Minibinder design against a phosphoglycolate phosphatase

The target was phosphoglycolate phosphatase from Thermodesulfobacteriota, possibly a single domain of the enzyme.

Target sequence: MEARGVLKLLVFDCDGVLFDSREANRAYYNAICEAMGRPPLSEEELEVVHMQTAENSVRYLFRNQPELIDKALEFQKSLNYEKFIHLMKPEPGLEELVKSIRPPVKTAISTNRTTTMGRLLEIFNYEPFFDLVVTALVSPKPKPHPEALKMILDHFRVTPKEVLYVGDTEVDYKLTKALNVPLVAFKNPNLEADFHVKSFYELQNLIKETFLLRGV

Starting binder: MSDEEELNRELFDRVVRTFNNLGKILEFLPEEDEEEFERRVEEFREKYDDNEDIDESEYPKEYHKFALELFAEFKERYEKYVKEQGEEGDDQ

A model of the two together, with the target as the first chain:
Amino acid sequence: MEARGVLKLLVFDCDGVLFDSREANRAYYNAICEAMGRPPLSEEELEVVHMQTAENSVRYLFRNQPELIDKALEFQKSLNYEKFIHLMKPEPGLEELVKSIRPPVKTAISTNRTTTMGRLLEIFNYEPFFDLVVTALVSPKPKPHPEALKMILDHFRVTPKEVLYVGDTEVDYKLTKALNVPLVAFKNPNLEADFHVKSFYELQNLIKETFLLRGV
Amino acid sequence: MSDEEELNRELFDRVVRTFNNLGKILEFLPEEDEEEFERRVEEFREKYDDNEDIDESEYPKEYHKFALELFAEFKERYEKYVKEQGEEGDDQ
Repeated sequence: MEARGVLKLLVFDCDGVLFDSREANRAYYNAICEAMGRPPLSEEELEVVHMQTAENSVRYLFRNQPELIDKALEFQKSLNYEKFIHLMKPEPGLEELVKSIRPPVKTAISTNRTTTMGRLLEIFNYEPFFDLVVTALVSPKPKPHPEALKMILDHFRVTPKEVLYVGDTEVDYKLTKALNVPLVAFKNPNLEADFHVKSFYELQNLIKETFLLRGV
Repeated sequence: MSDEEELNRELFDRVVRTFNNLGKILEFLPEEDEEEFERRVEEFREKYDDNEDIDESEYPKEYHKFALELFAEFKERYEKYVKEQGEEGDDQ
């Protein structure tokens, strides 16, 4: 059986994929560290939290002070990530990628962001690059619950084999595994995935070499 | 496709269109209104997680109905806020 097929839909996570959130995450978790009385993140700690869920990141940062974990998690609930959105950096090559696969390939965002996704797209003029944007407010349940991705596939009337999901965390792995959607791990070599890329330029090449783009 | 599948897709499409405009509304409201919006969504989700009798096939419909009602409430707050701004600036 040939591993290649027709690609019809590219679904993107936002954080760690569309935008480099490293400096936003540094500031966010440093606020938590300060509130709990521990030193700011080292570069090694930043690399770990950059690749993990928000809850697992807090548990990691306080692994040597486990009595503080519940208090840190409670403080995290009160901390608005929106205050750090200005530190987000767009990943290079999105426009070139989208232009290279359109018109036959549709694009969507699937994100656990809530109210800030629209603002982020507006700041960077990214609205034209996406045919559908599904936030955690729009989704019945947040990722890794598969319902939103299932509805995205239904919206575009595609099968899992016709889709690539571009993500960077275990949340994306669980989500895509539940629906048998191929996962592209973005800038995360340790994430179990069908493909690994370090940039949108590599993703563009991967798509050209691996899939058929019918209708162009 | 079944009638139920088409209805779920239609509701999803309404929620997507409605909520993609949410940021514009919340931008003009005080920060505590955005915090309230997020809290009420989380409370609704927790209520469903605690209820063992909820059929998972019904959860998307119930969530989407809730979300549309919540959006309508905050849209009304926005419309009132915009009207009050006009009234404060209308010093005749």

The site centred on a target loop bearing the hydrophobic L137, V138 and P140, flanked by strand residues L132 to V134, helix residues M151 to H155, and T114 and T115. The binder met it with three helices. Residues numbered above 92 are the target's, and the rest are the binder's unless stated otherwise.

All structures and effects of replacements came from computational prediction, and none was measured. Each step modified the incumbent, the best design up to that point.

1. The takeaway for E27->S + E35->N + D91->K was that predicted binding held steady. E27 had only grazed target R119, and none of the new residues made a lasting contact, suggesting that these positions contributed little. The starting design stayed.

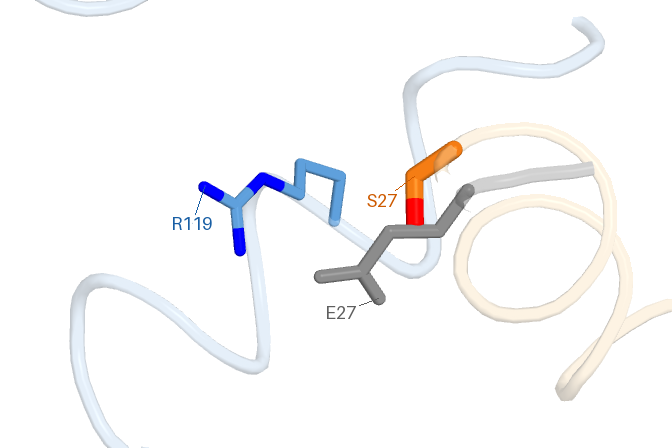
E27->S near target R119, with the old side chain gray, the new one orange and target residues blue. Here and below, any dashes link polar atoms that lie close in one sampled model; the text goes by what most predictions agree on, which may be fewer bonds.

2. Variant M1->E + F19->R + E38->D fell far below the incumbent in predicted affinity. No reliable pose emerged. F19 had rested on L137 and V138, a greasy surface ill suited to arginine, and a shorter aspartate might miss E38's hydrogen bonds to T114 and T115. Either could explain the drop.

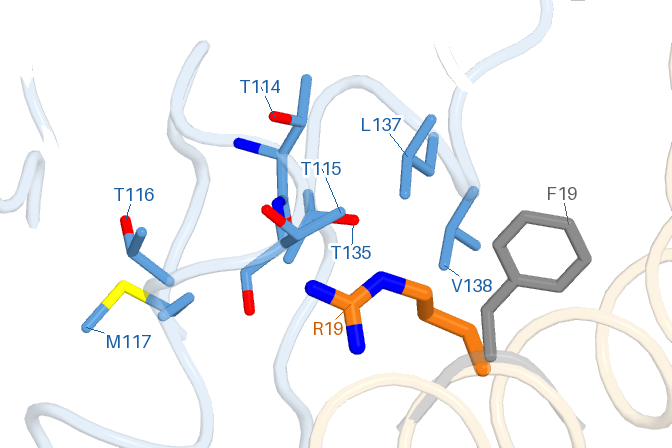
F19->R laid onto the earlier design's pose, near target T135, L137 and V138.

3. With R45->K + P60->L in place, the binder was predicted to outperform the incumbent by far, and both were kept. K45 retained arginine's hydrogen bonds to the A136 and S139 backbone, added one to L137 and lay against P140. Position 60 moved from P140 to M151, a good hydrophobic partner for leucine. Lysine's compact charged tip may fit the loop's carbonyls better, but neither replacement was tested alone.

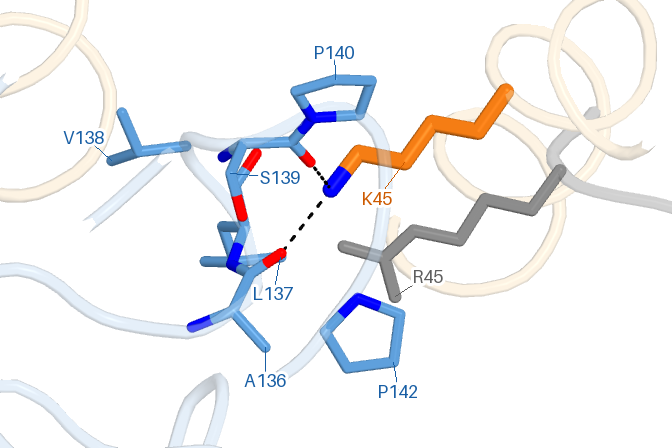
R45->K beside the target loop from A136 to P140.

4. For D13->N + D49->E, predicted binding deteriorated. D13 had leaned on H155, whereas asparagine only brushed it and L132. E49 gained a backbone hydrogen bond with K141, which apparently did not compensate.

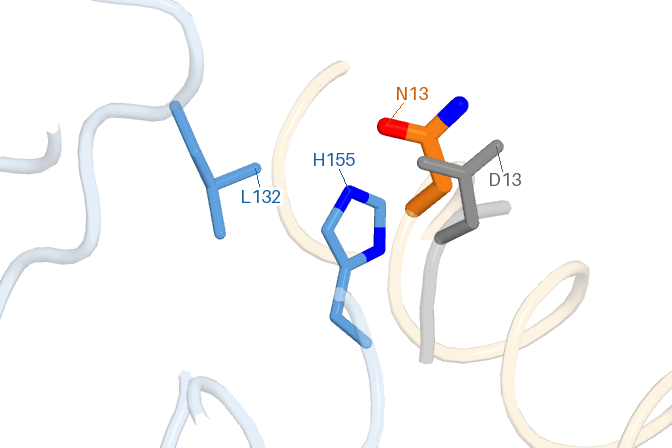
D13->N with target L132 and H155.

5. Variant R9->S + F19->M + N20->D had lower computed affinity than the incumbent. R9 had bonded to the D154 backbone and stretched along D154, H155 and R157. Serine offered just a hydrogen bond to H155, and the E6 salt bridge to R157 vanished. M19 still touched L137 and position 20 remained marginal, so losing arginine's reach was a plausible cause.

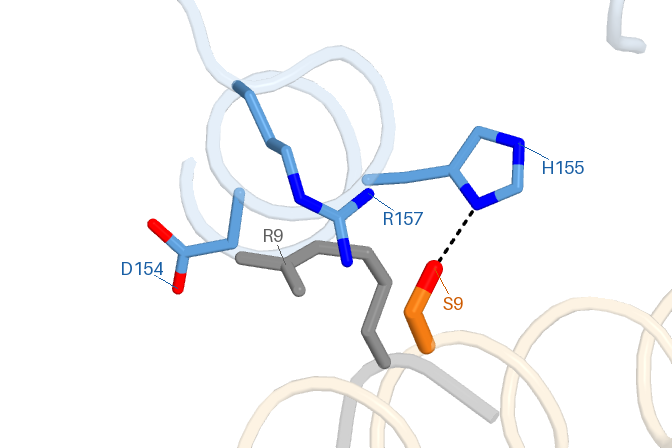
R9->S with target D154, H155 and R157.

6. With F37->N in place, the modelled binder badly underperformed the incumbent. The helix 2 phenylalanine had covered T115 and L137, and the small polar amide left no dependable pose, probably because it could not replace that nonpolar surface.

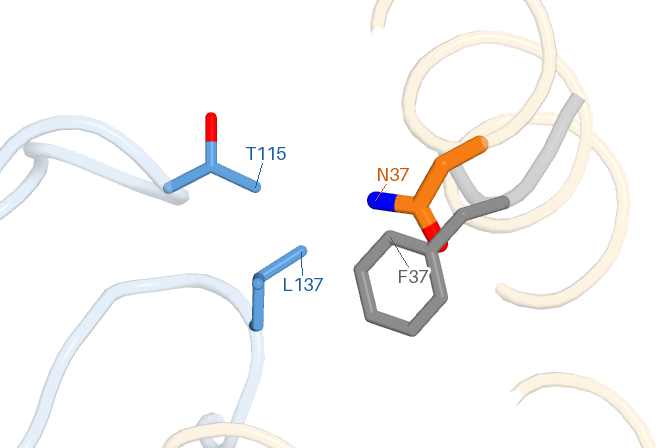
F37->N with target T115 and L137.

7. The takeaway for F37->L was a large loss of predicted binding. Leucine scarcely reached T115 and L137, while F12 lost L132 and I152 and K45 lost its bond to L137. Hydrophobicity alone thus seemed insufficient: the position appeared to need the ring's size and shape.

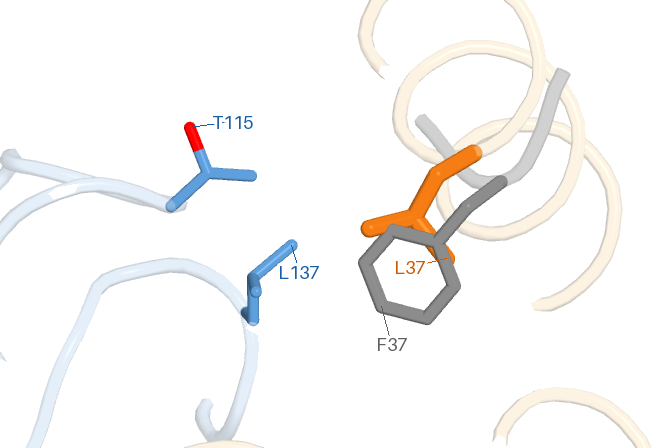
F37->L with target T115 and L137.

8. Variant F12->Q + K45->M ranked far below the incumbent in predicted affinity. No pose could be assigned with confidence. F12 had nestled among L132, V134, V138, M151, I152 and H155, a largely nonpolar pocket unsuited to glutamine, and methionine cannot donate K45's hydrogen bonds. Their separate costs were unknown.

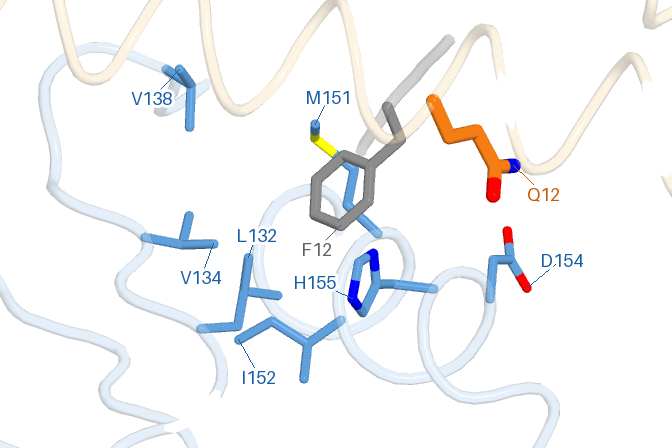
F12->Q among target L132, V134, V138, M151, I152 and H155.

9. With E6->I + V41->L + K45->P in place, the binder was predicted to do far worse than the incumbent. L41 pressed more fully on L137, but I6 gave up the R157 salt bridge, P45 lost all of lysine's loop contacts, and the pose shifted. Proline may also have distorted helix 2.

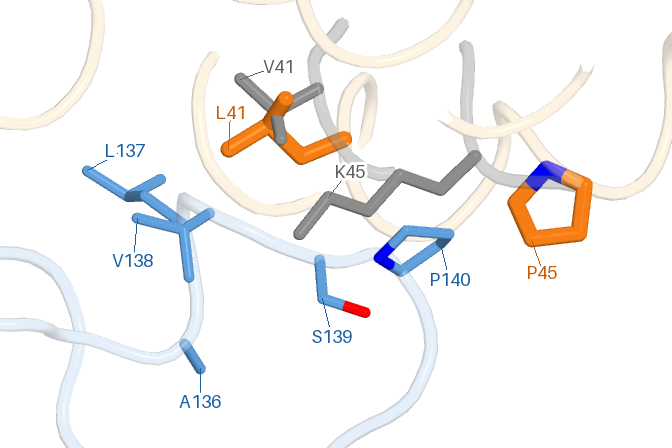
K45->P and V41->L beside the target loop from A136 to P140.

10. For F19->Q, expected binding weakened. In place of the ring's contact with L137, glutamine hydrogen-bonded to T135 and the V133 backbone and touched V138. The binder shifted, losing the E6 salt bridge and F12's contact with I152. The new polar bonds apparently did not repay the disturbed packing.

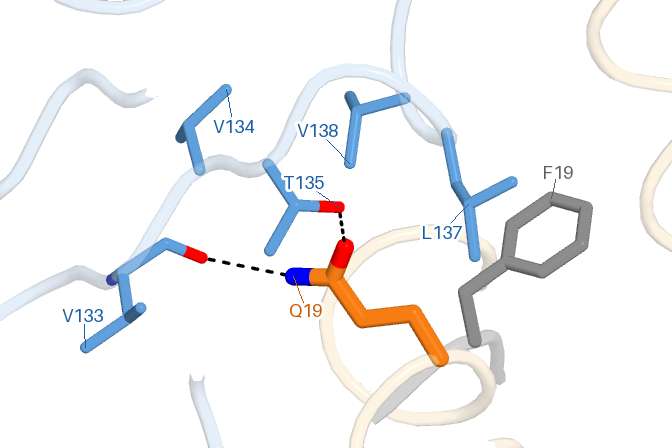
F19->Q with target V133, T135, L137 and V138.

11. Variant Y59->V + Y63->M had much lower predicted affinity than the incumbent. Y59 had hydrogen-bonded to the V138 and S139 backbone and lain over S139 and P140, whereas the short valine hardly reached P140. M63 lay along V138 to P140 but lacked tyrosine's bond to the L137 backbone.

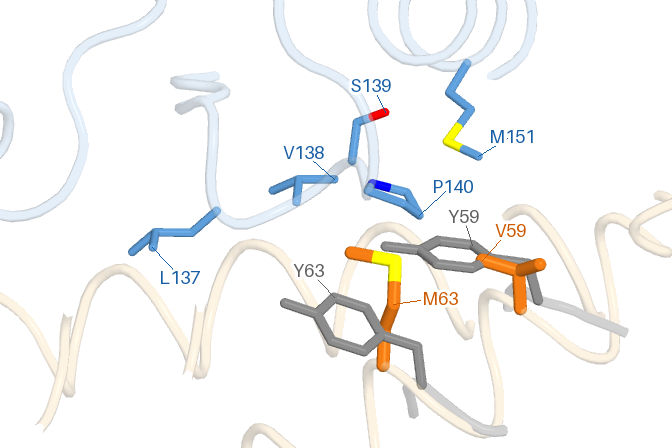
Y63->M and Y59->V with target L137 to P140 and M151.

12. With Y63->M alone, the binder outperformed the incumbent in prediction and replaced it. Methionine gave up the L137 hydrogen bond and only skimmed L137 and V138, but F19 gained contact with V138 and K45 with L137. Removing the ring may have let these neighbours settle. The result also pointed to Y59->V as the damaging replacement in step 11.

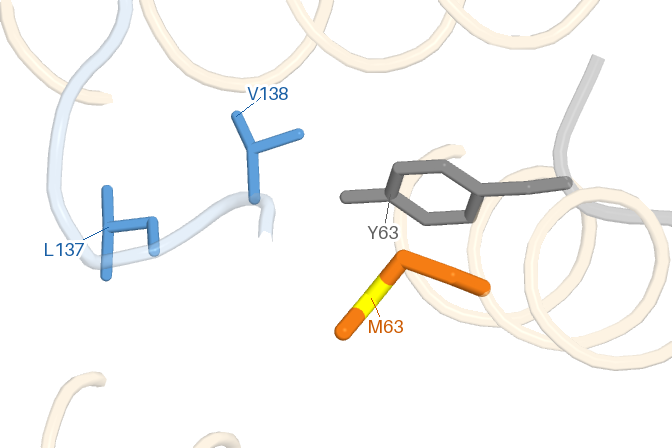
Y63->M with target L137 and V138.

13. The takeaway for E31->N was essentially unchanged predicted binding. E31 had grazed target Y28, Q76, K77 and L79, away from the central loop. Asparagine bonded to the backbone of target K77 without evident benefit, and the incumbent stayed.

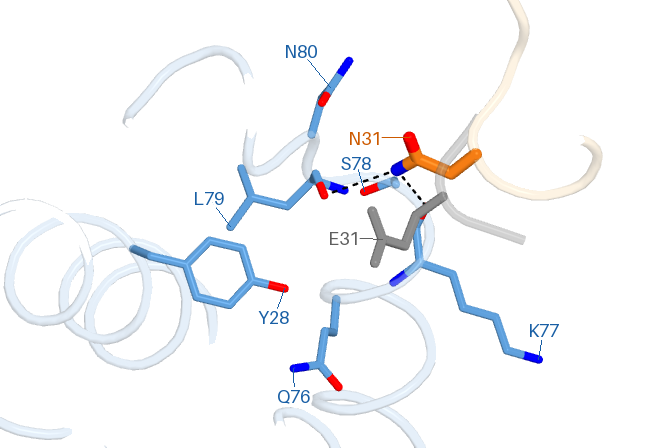
E31->N near target Y28, Q76, K77 and L79.

14. Variant R9->H + D13->F lost modelled affinity relative to the incumbent. H9 touched M151, D154 and H155 but lacked arginine's backbone bond, and the E6 salt bridge disappeared, as in step 5. F13 spread from H155 onto L132 and M151 while F12 lost L132 and I152, so the added ring may have displaced its neighbour.

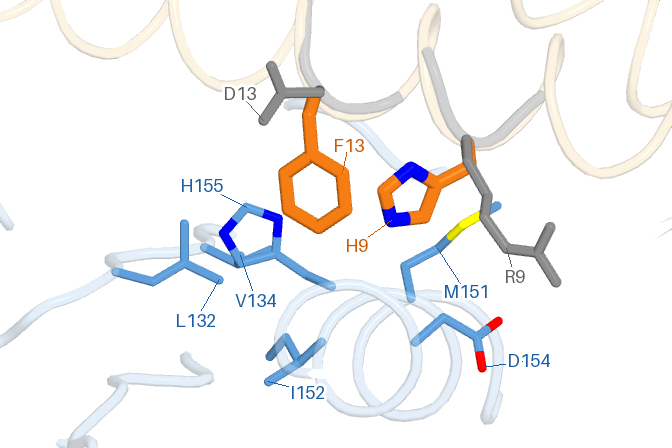
R9->H and D13->F, with the old binder laid onto the new pose, near target L132, M151, D154 and H155.

15. With E31->N + E34->K in place, the binder roughly matched the incumbent in prediction and was not adopted. N31 touched target K77. K34 still lay against T115 without glutamate's hydrogen bond, and K24 gained a salt bridge to E127. The lost bond was perhaps dispensable, or was offset.

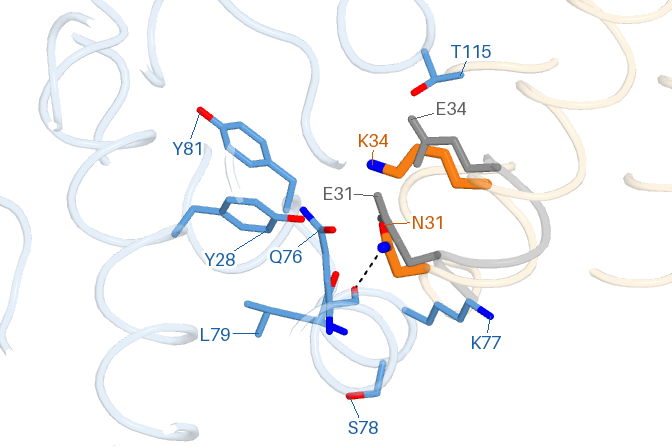
E31->N and E34->K with target K77, L79 and T115.

16. For E31->N + E35->N + E38->L, predicted binding improved, and all three were kept. Neither asparagine held a steady target contact. L38 traded glutamate's hydrogen bonds to T114 and T115 for packing against T114, possibly avoiding the cost of partly burying a charge. The asparagines had appeared in neutral steps, making L38 the likeliest contributor, though it was never isolated.

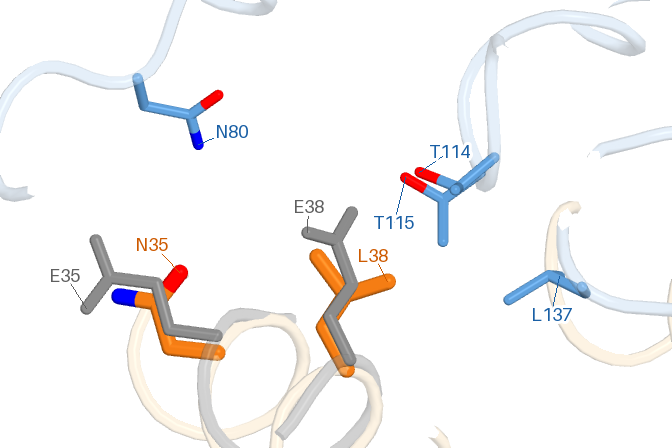
E38->L and E35->N with target N80, T114, T115 and L137.

The best design came from step 16 and carried E31->N + E35->N + E38->L + R45->K + P60->L + Y63->M. Its modelled interface was confident, and its predicted binding was far better than the start's.

Final binder: MSDEEELNRELFDRVVRTFNNLGKILEFLPNEDENEFLRRVEEFKEKYDDNEDIDESEYLKEMHKFALELFAEFKERYEKYVKEQGEEGDDQ

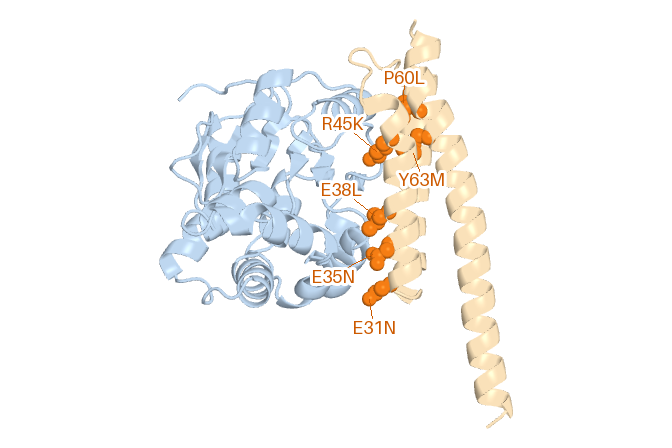
The final complex, with the target pale blue, the binder pale orange and side chains that differ from the start as orange spheres.

Overall, the predictions favored aromatic side chains around the target's hydrophobic loop: F12 in the pocket between L132, V138 and M151, F19 over L137 and V138, and F37 against T115 and L137. They favored K45 and Y59 as hydrogen-bond donors to the loop backbone, and keeping E6, R9 and D13 beside D154, H155 and R157. Methionine was preferred to tyrosine at 63, and leucines at 38 and 60 suited T114 and M151, although both arrived with other replacements.

The predictions argued against polar residues at 19 or 37, even leucine at 37, and a short side chain at 59. Combinations that removed F12, K45 or R9, or put a second ring beside F12, also lost ground. Positions 27, 31, 34, 35 and 91 appeared tolerant, and extra hydrogen bonds were no sure gain, especially when the core packing moved.